Q: What are the two sequences?

A: The target is an MSMEG_0570 family protein from Gordonia, or possibly one domain of it: MPEMTVQVRWPDGLFRQYYSPSLVLHDHLAPGSYRVDDFRLRATTALEEASARVRAKYGFACTSAAASAEAIVSDAARHPDSAEVEVVSMYPPLPAHTVSTPVVASLHPGSTSGEKDS

The starting design is a 92-residue minibinder: RRRLRHMSLAELRRIAARMLGPARRRLRRILRRAPEGEAYRVLEREMVREFSRRLGRPITVDELYELMADDDDYDDDDDDLAFFFHILFGAP

Predicted starting complex, target first:
Amino acid sequence: MPEMTVQVRWPDGLFRQYYSPSLVLHDHLAPGSYRVDDFRLRATTALEEASARVRAKYGFACTSAAASAEAIVSDAARHPDSAEVEVVSMYPPLPAHTVSTPVVASLHPGSTSGEKDS
Amino acid sequence: RRRLRHMSLAELRRIAARMLGPARRRLRRILRRAPEGEAYRVLEREMVREFSRRLGRPITVDELYELMADDDDYDDDDDDLAFFFHILFGAP
């Protein structure tokens, strides 16, 4: 029912947006960096699950989920499996307790975890 | 359960603006081409035709709304059109 979108930056800087017919992507992905092969597997697995739910309810697969999976496979094939792809955002986000905010106070301005100063 | 005839063009345009890919393009084309106040008839016809093709049998407009109303996960009527357009028209 709730649809979602995921915004991704590929290793060459290409920015792509993909559609899912359900929130199931949150079970497999979060904003952050992934190997290309890991992202592809997680994303296509999630889209297969989302499409299976549509099929169980309506009798046929979600064409947008299939199109998103095909686009992800095609985009991933342009890059080495070990290259880095970034999930920039996922909309809508999960409720607040599932974002990485409550436990780490990563919200302080200018204090970005994971960035190393020289 | 809100039928499409009760949705304004402005509401339909807002829905289209947050959609993606071929589903968005098809909805936007329908909204551009249909006379004001009649976009819902085109939307119903397009959805009935594609649901019928996918199910392998003809359905009626009433059955279309029964299918759309059986969404037990979330009560957001504004998103039903986007969701079903993506289901039906999300591939080229």

Q: What does the site look like?

A: The target offers helical residues Val54, Lys57 and Tyr58, then a loop carrying Phe60 and Cys62 that leads into Thr63 and Ser64. Its N-terminal residues, Pro21, and strand residues Thr5 and Gln17 to Tyr19 also contribute. The binder meets this surface with its fifth helix, helped by its third helix and several loops. All structures and outcomes here come from computer prediction, not measurement.

Q: The first step combines E11Q, F51H and G90F. Binder Glu11 is off the interface, Phe51 rests against target Phe60, and Gly90 makes a backbone hydrogen bond with target Thr63. What happens?

A: The variant comes out far behind in the prediction, with no reliable placement on the target. A more polar residue at 51 or a bulky ring at 90 could be responsible, but this step cannot separate the replacements.

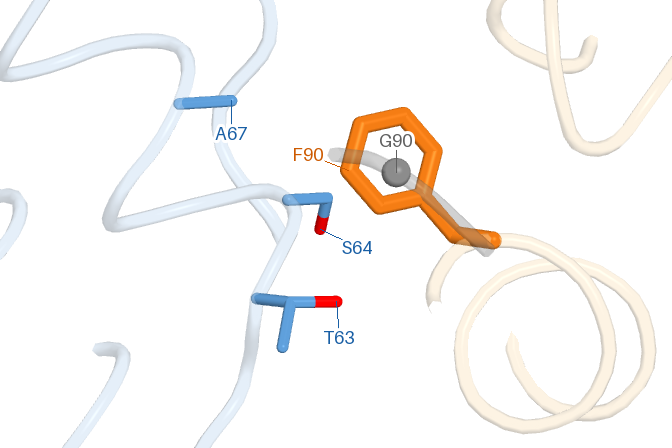
G90F is shown near target Thr63, Ser64 and Ala67, with the old residue gray, the new one orange and the target's residues blue. Throughout, dashed lines are the polar contacts of just the one model drawn; the text goes by what most predictions agree on, which may be fewer bonds.

Q: What about L20P? Binder Leu20 sits in a loop, lying against target Thr5, Gln17 and Tyr19.

A: That is a predicted loss, and the model cannot settle how the chains meet. Proline probably reaches less of the strand surface, and it restricts the loop's backbone.

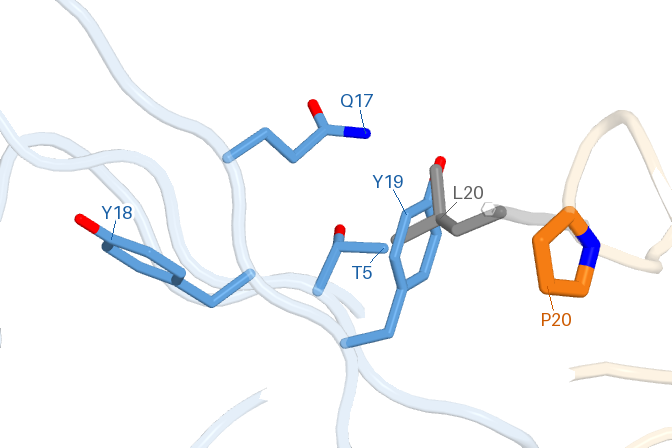
L20P is shown with target Thr5, Gln17, Tyr18 and Tyr19.

Q: Next come A82H, H86K and F89E. Binder Ala82 grazes target Glu3, and Phe89 grazes target Thr63. Binder His86 hydrogen-bonds to the target's Glu3, Thr63 and Ser64 and leans on its Tyr19.

A: This variant is much less likely to bind, by the model, and its position is uncertain. Lysine might pair with Glu3, but it lacks histidine's flat ring and compact hydrogen-bonding geometry. The other replacements may contribute too.

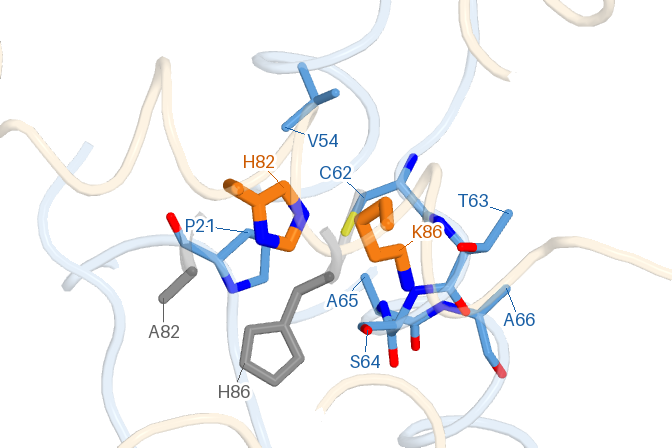
H86K and A82H are overlaid on the earlier design's pose, near target Pro21, Val54, Thr63 and Ser64.

Q: How do L20M, L55A and F83I fare? Binder Leu20 covers the strands, Leu55 touches target Phe60, and Phe83 contacts target Met1, Pro21, Val54 and Tyr58.

A: They come out about level in the prediction, so the starting design remains the incumbent, the best so far. Met20 still covers the strands, Ala55 only brushes Phe60, and Ile83 shifts to the target's Met1, Pro2 and Glu3. These positions may tolerate other nonpolar side chains, though opposing effects could be cancelling.

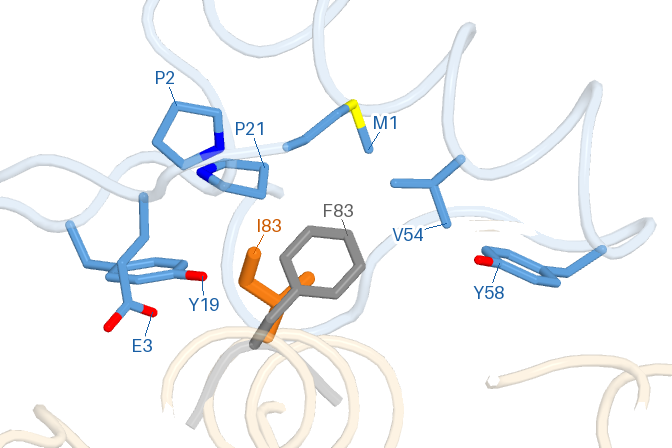
F83I is shown among target Met1, Pro2, Glu3, Pro21, Val54 and Tyr58.

Q: What does G90R do, at the binder glycine linked to target Thr63?

A: It brings a large predicted loss and no trustworthy arrangement of the complex. The loop may need the backbone freedom or close approach that glycine allows.

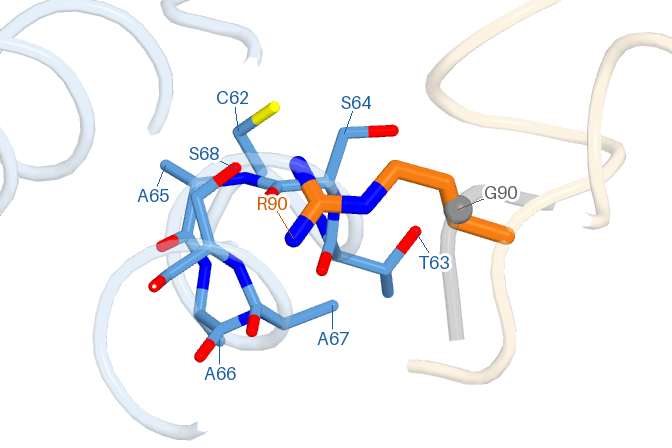
G90R is overlaid on the earlier design's pose, beside target Cys62 through Ser68.

Q: And L67G? Binder Leu67, in the fourth helix, only skims target Tyr58.

A: It falls far behind in the prediction, without a dependable docking position. So light a contact hardly explains that. Glycine favors helices poorly and removes nonpolar bulk, so the binder's own fold may suffer.

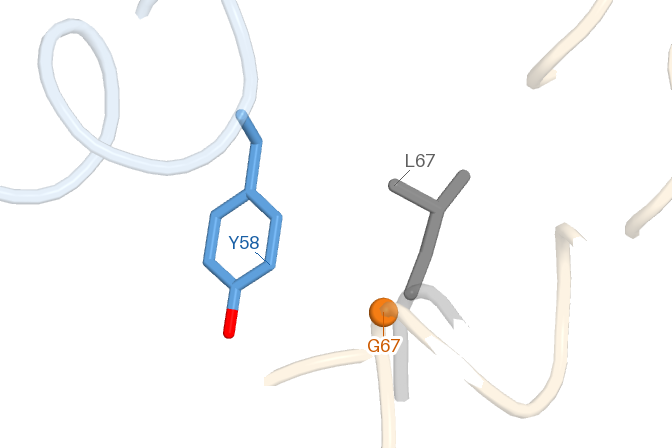
L67G is overlaid on the earlier design's pose, near target Tyr58.

Q: Binder Arg54, in the third helix, lies against target Phe60. What follows from R54V?

A: The binder is far less likely to bind, by the model, which cannot place it with confidence. Arginine's long chain and flat charged tip suit an aromatic ring. Short, branched valine probably cannot cover it, and is less comfortable in a helix.

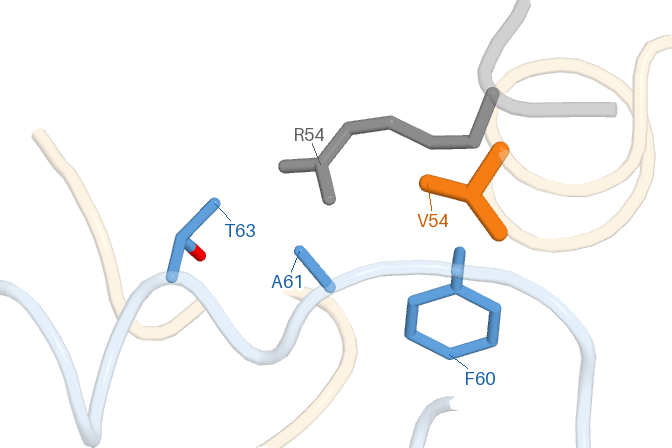
R54V is shown with target Phe60, Ala61 and Thr63.

Q: What about A82S, where the binder's alanine just reaches target Glu3?

A: It comes out ahead in the prediction and becomes the incumbent. Ser82 hydrogen-bonds to Glu3, and binder Phe83 adds a backbone hydrogen bond with the same residue. The likely benefit is a small hydroxyl donor beside an acidic group that alanine's methyl could not satisfy.

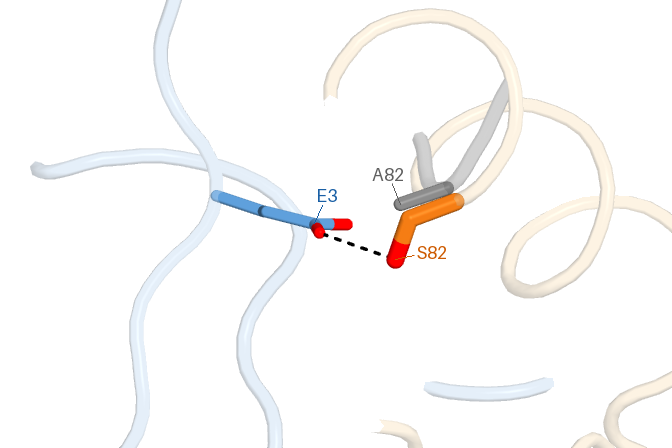
A82S is shown beside target Glu3.

Q: Then L20I. In the incumbent, binder Leu20 touches target Thr5, Gln17, Tyr18 and Tyr19.

A: This is a predicted gain, and Ile20 is carried forward with Ser82. It touches the same residues, so its contacts do not explain the improvement. Branching near the backbone may steady the loop or fit the strands better. Elsewhere, binder Asp70 regains a backbone hydrogen bond with target Lys57, while Phe83 loses its bond to Glu3.

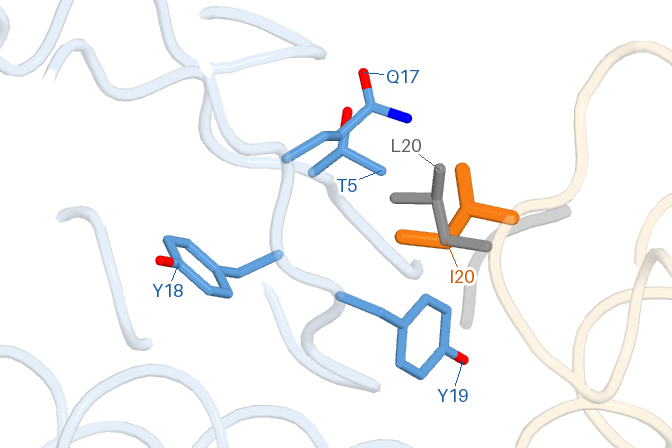
L20I is shown against target Thr5, Gln17, Tyr18 and Tyr19.

Q: How about L67Q, D71E and I87Y? Binder Leu67 skims target Tyr58, and Asp71 forms a salt bridge with target Lys57 and a hydrogen bond to target Met1. Binder Ile87 nestles among target Val54, Tyr58, Phe60 and Cys62, with backbone bonds to Thr63.

A: The predicted loss is large, and the binding geometry is unresolved. Tyrosine may be too big for that nonpolar pocket, but a polar residue at 67 or a longer acid at 71 could also matter.

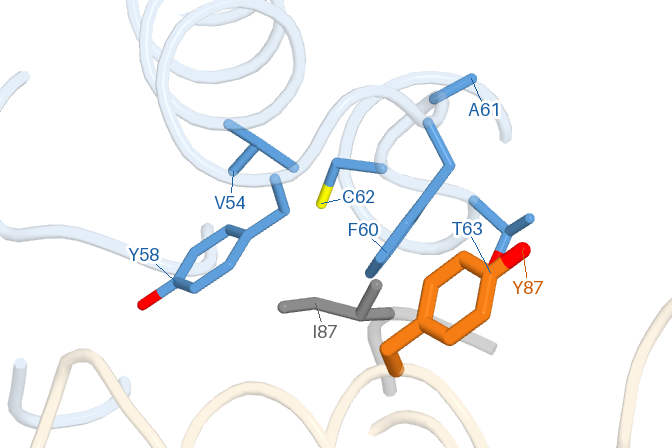
I87Y is shown among target Val54, Tyr58, Phe60, Cys62 and Thr63.

Q: Next are Y74D, H86F and I87P. Binder Tyr74 contacts the target's N-terminal residues, His86 bonds to target Glu3, Thr63 and Ser64, and Ile87 fills the pocket.

A: Together they land far behind in the prediction, with no credible placement. Aspartate discards an aromatic contact, phenylalanine's ring cannot make histidine's hydrogen bonds, and proline tends to break helices. Any of these could account for it.

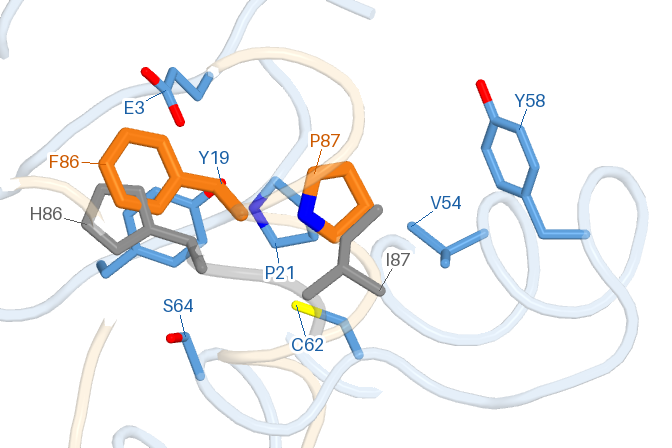
H86F and I87P are overlaid on the earlier design's pose, near target Glu3, Tyr19, Val54, Tyr58 and Ser64.

Q: What does A39L do? Binder Ala39, in the third helix, makes no lasting contact with the target.

A: The prediction is essentially unchanged, and the incumbent stays. Leu39 also stays off the interface. Binder Asp73 and Tyr74 lose some contacts with the target's N-terminus, which suggests those particular contacts count for little.

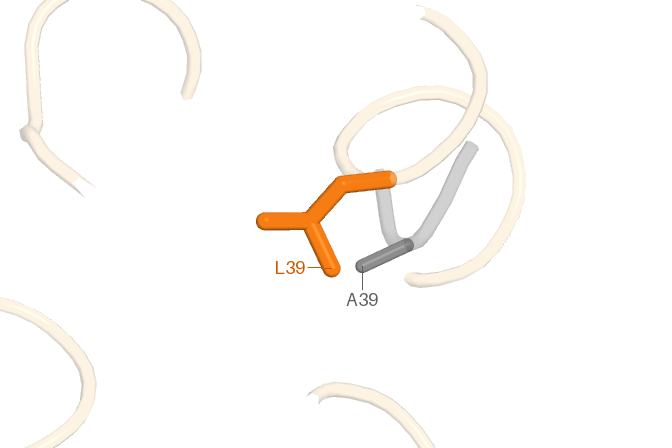
A39L is shown, with no target residue near enough to draw.

Q: And R28E, D62E and D80R? These binder positions, in the second, fourth and fifth helices, are all clear of the target.

A: The variant is more likely to bind, by the model, and all three replacements enter the incumbent. None touches the target, though binder Leu88 gains a backbone hydrogen bond with target Thr63. Arg80 could ease repulsion in a very acidic stretch of the binder, and Glu28 in a basic one, but none can be credited individually.

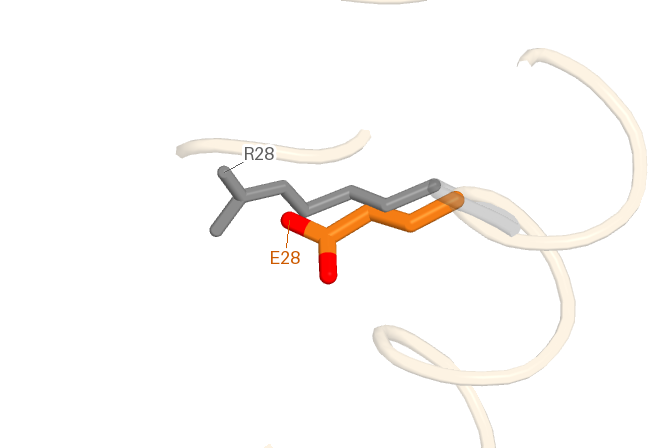
R28E is shown, with no target residue close by.

Q: What about G90A, which adds a methyl group where the binder's glycine bonds to target Thr63?

A: The result is a large predicted loss. The binder shifts on the target, Ala90 loses the Thr63 bond, and binder Ile20 leaves target Gln17, Tyr18 and Tyr19 for Glu3 and Met4. Such disruption from one methyl suggests a backbone shape or tight fit that depends on glycine.

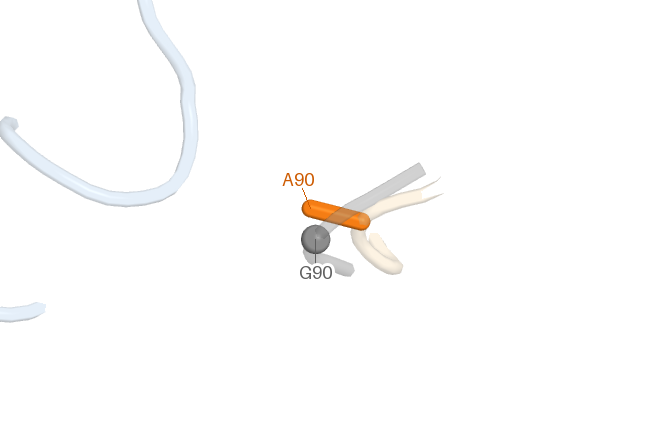
G90A is shown with the old binder overlaid on the new pose and no target residue within drawing range.

Q: A39L now appears on the updated incumbent, where binder Ala39 is still away from the target. How does it compare?

A: There is no appreciable predicted gain or loss, so alanine stays. Leucine again makes no target contact, and the position seems indifferent to this added bulk.

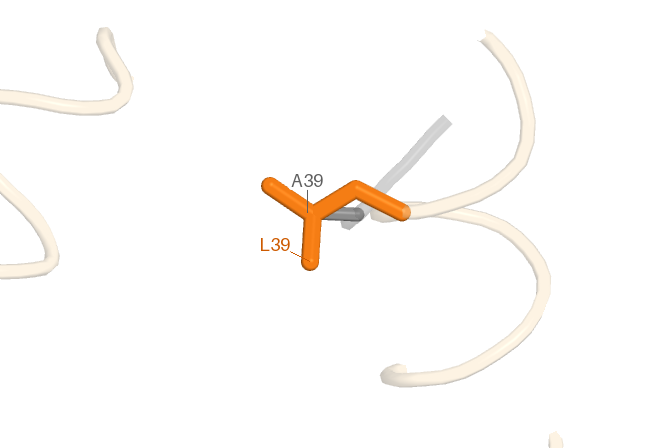
A39L is shown without any nearby target residue.

Q: What does G90F do by itself, starting from binder Gly90's bond to target Thr63?

A: It comes out far behind in the prediction. The ring reaches target Ser64 and Ala67, but binder His86 loses backbone bonds with target Thr63 and Ser64, and Ile87 loses target Val54. The added bulk seems to pry the helix end from its seat. This replacement alone could have explained the first step's result.

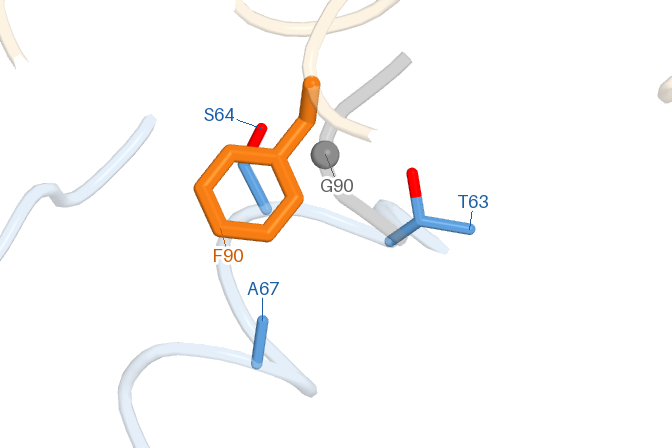
G90F is shown with target Thr63, Ser64 and Ala67.

Q: How do P22A, A34T and E66D fare? Binder Pro22 and Glu66 are in helices, Ala34 is in a loop, and none engages the target.

A: By the model, binding is about as likely as before, and the incumbent stands. The new residues also stay away from the target, which probably explains the lack of effect.

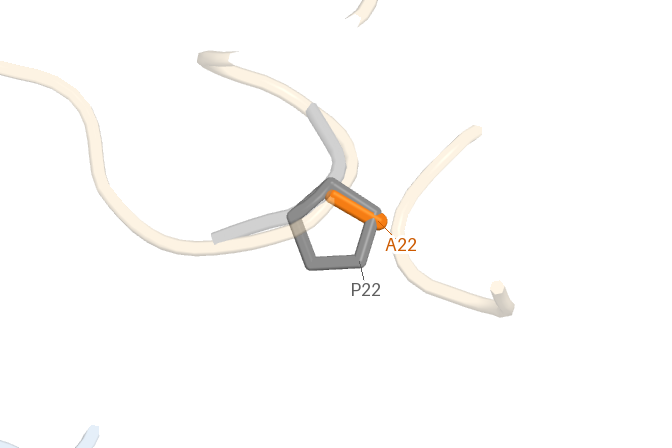
P22A is shown, with no target residue in range.

Q: And G90M, putting a flexible side chain at the binder glycine that bonds to target Thr63?

A: It is a predicted loss, though milder than with alanine, arginine or phenylalanine. Met90 touches target Tyr19 and Ser64, and binder Arg54 gains a hydrogen bond to Thr63, but His86 loses backbone bonds with Thr63 and Ser64. The new contacts may partly offset a disturbed helix end. Size alone cannot explain this position, since alanine fares worse.

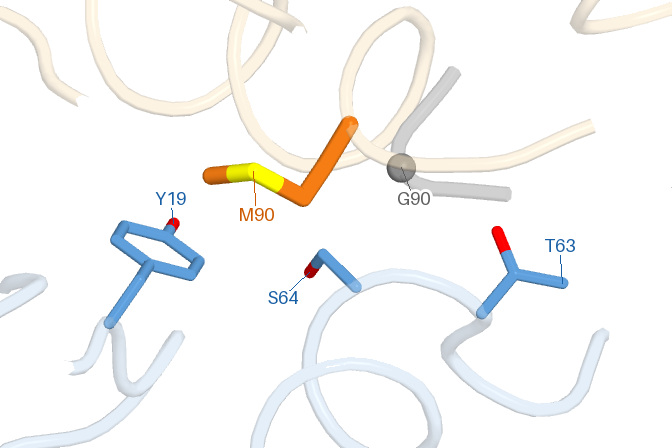
G90M is shown with target Tyr19, Thr63 and Ser64.

Q: Which design is best overall?

A: The one carrying L20I, R28E, D62E, D80R and A82S, which comes out far ahead of the start in the prediction, with a confidently modelled interface: RRRLRHMSLAELRRIAARMIGPARRRLERILRRAPEGEAYRVLEREMVREFSRRLGRPITVEELYELMADDDDYDDDDDRLSFFFHILFGAP

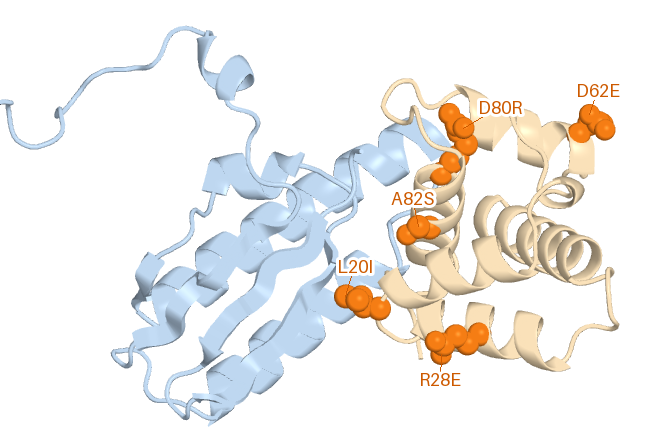
The final complex is shown with the target pale blue, the binder pale orange and the side chains that differ from the start as orange spheres.

Q: What does this target want from a binder?

A: The predictions favor a helix end held closely against target Thr63 and Ser64 by backbone hydrogen bonds from binder residues 86 to 90, with glycine at 90. Target Glu3 suits compact hydrogen-bonding partners, the binder's Ser82 and His86. Binder Ile87 fills the nonpolar pocket, although it and His86 are only replaced alongside other residues, so their individual importance is inferred.

Around target Phe60, the predictions favor the long side chain of binder Arg54, accompanied by Phe51, Leu55 and Leu88. Binder Phe83 and Phe84 cover target Tyr58, and Asp71 pairs with target Lys57. The target's strands are best served by a branched nonpolar residue, isoleucine, at binder position 20. Charges away from the interface may help as well.

The replacements to avoid, by the model, are proline at 20, valine at 54, glycine at 67, and every side chain tried at 90, even those that make new contacts.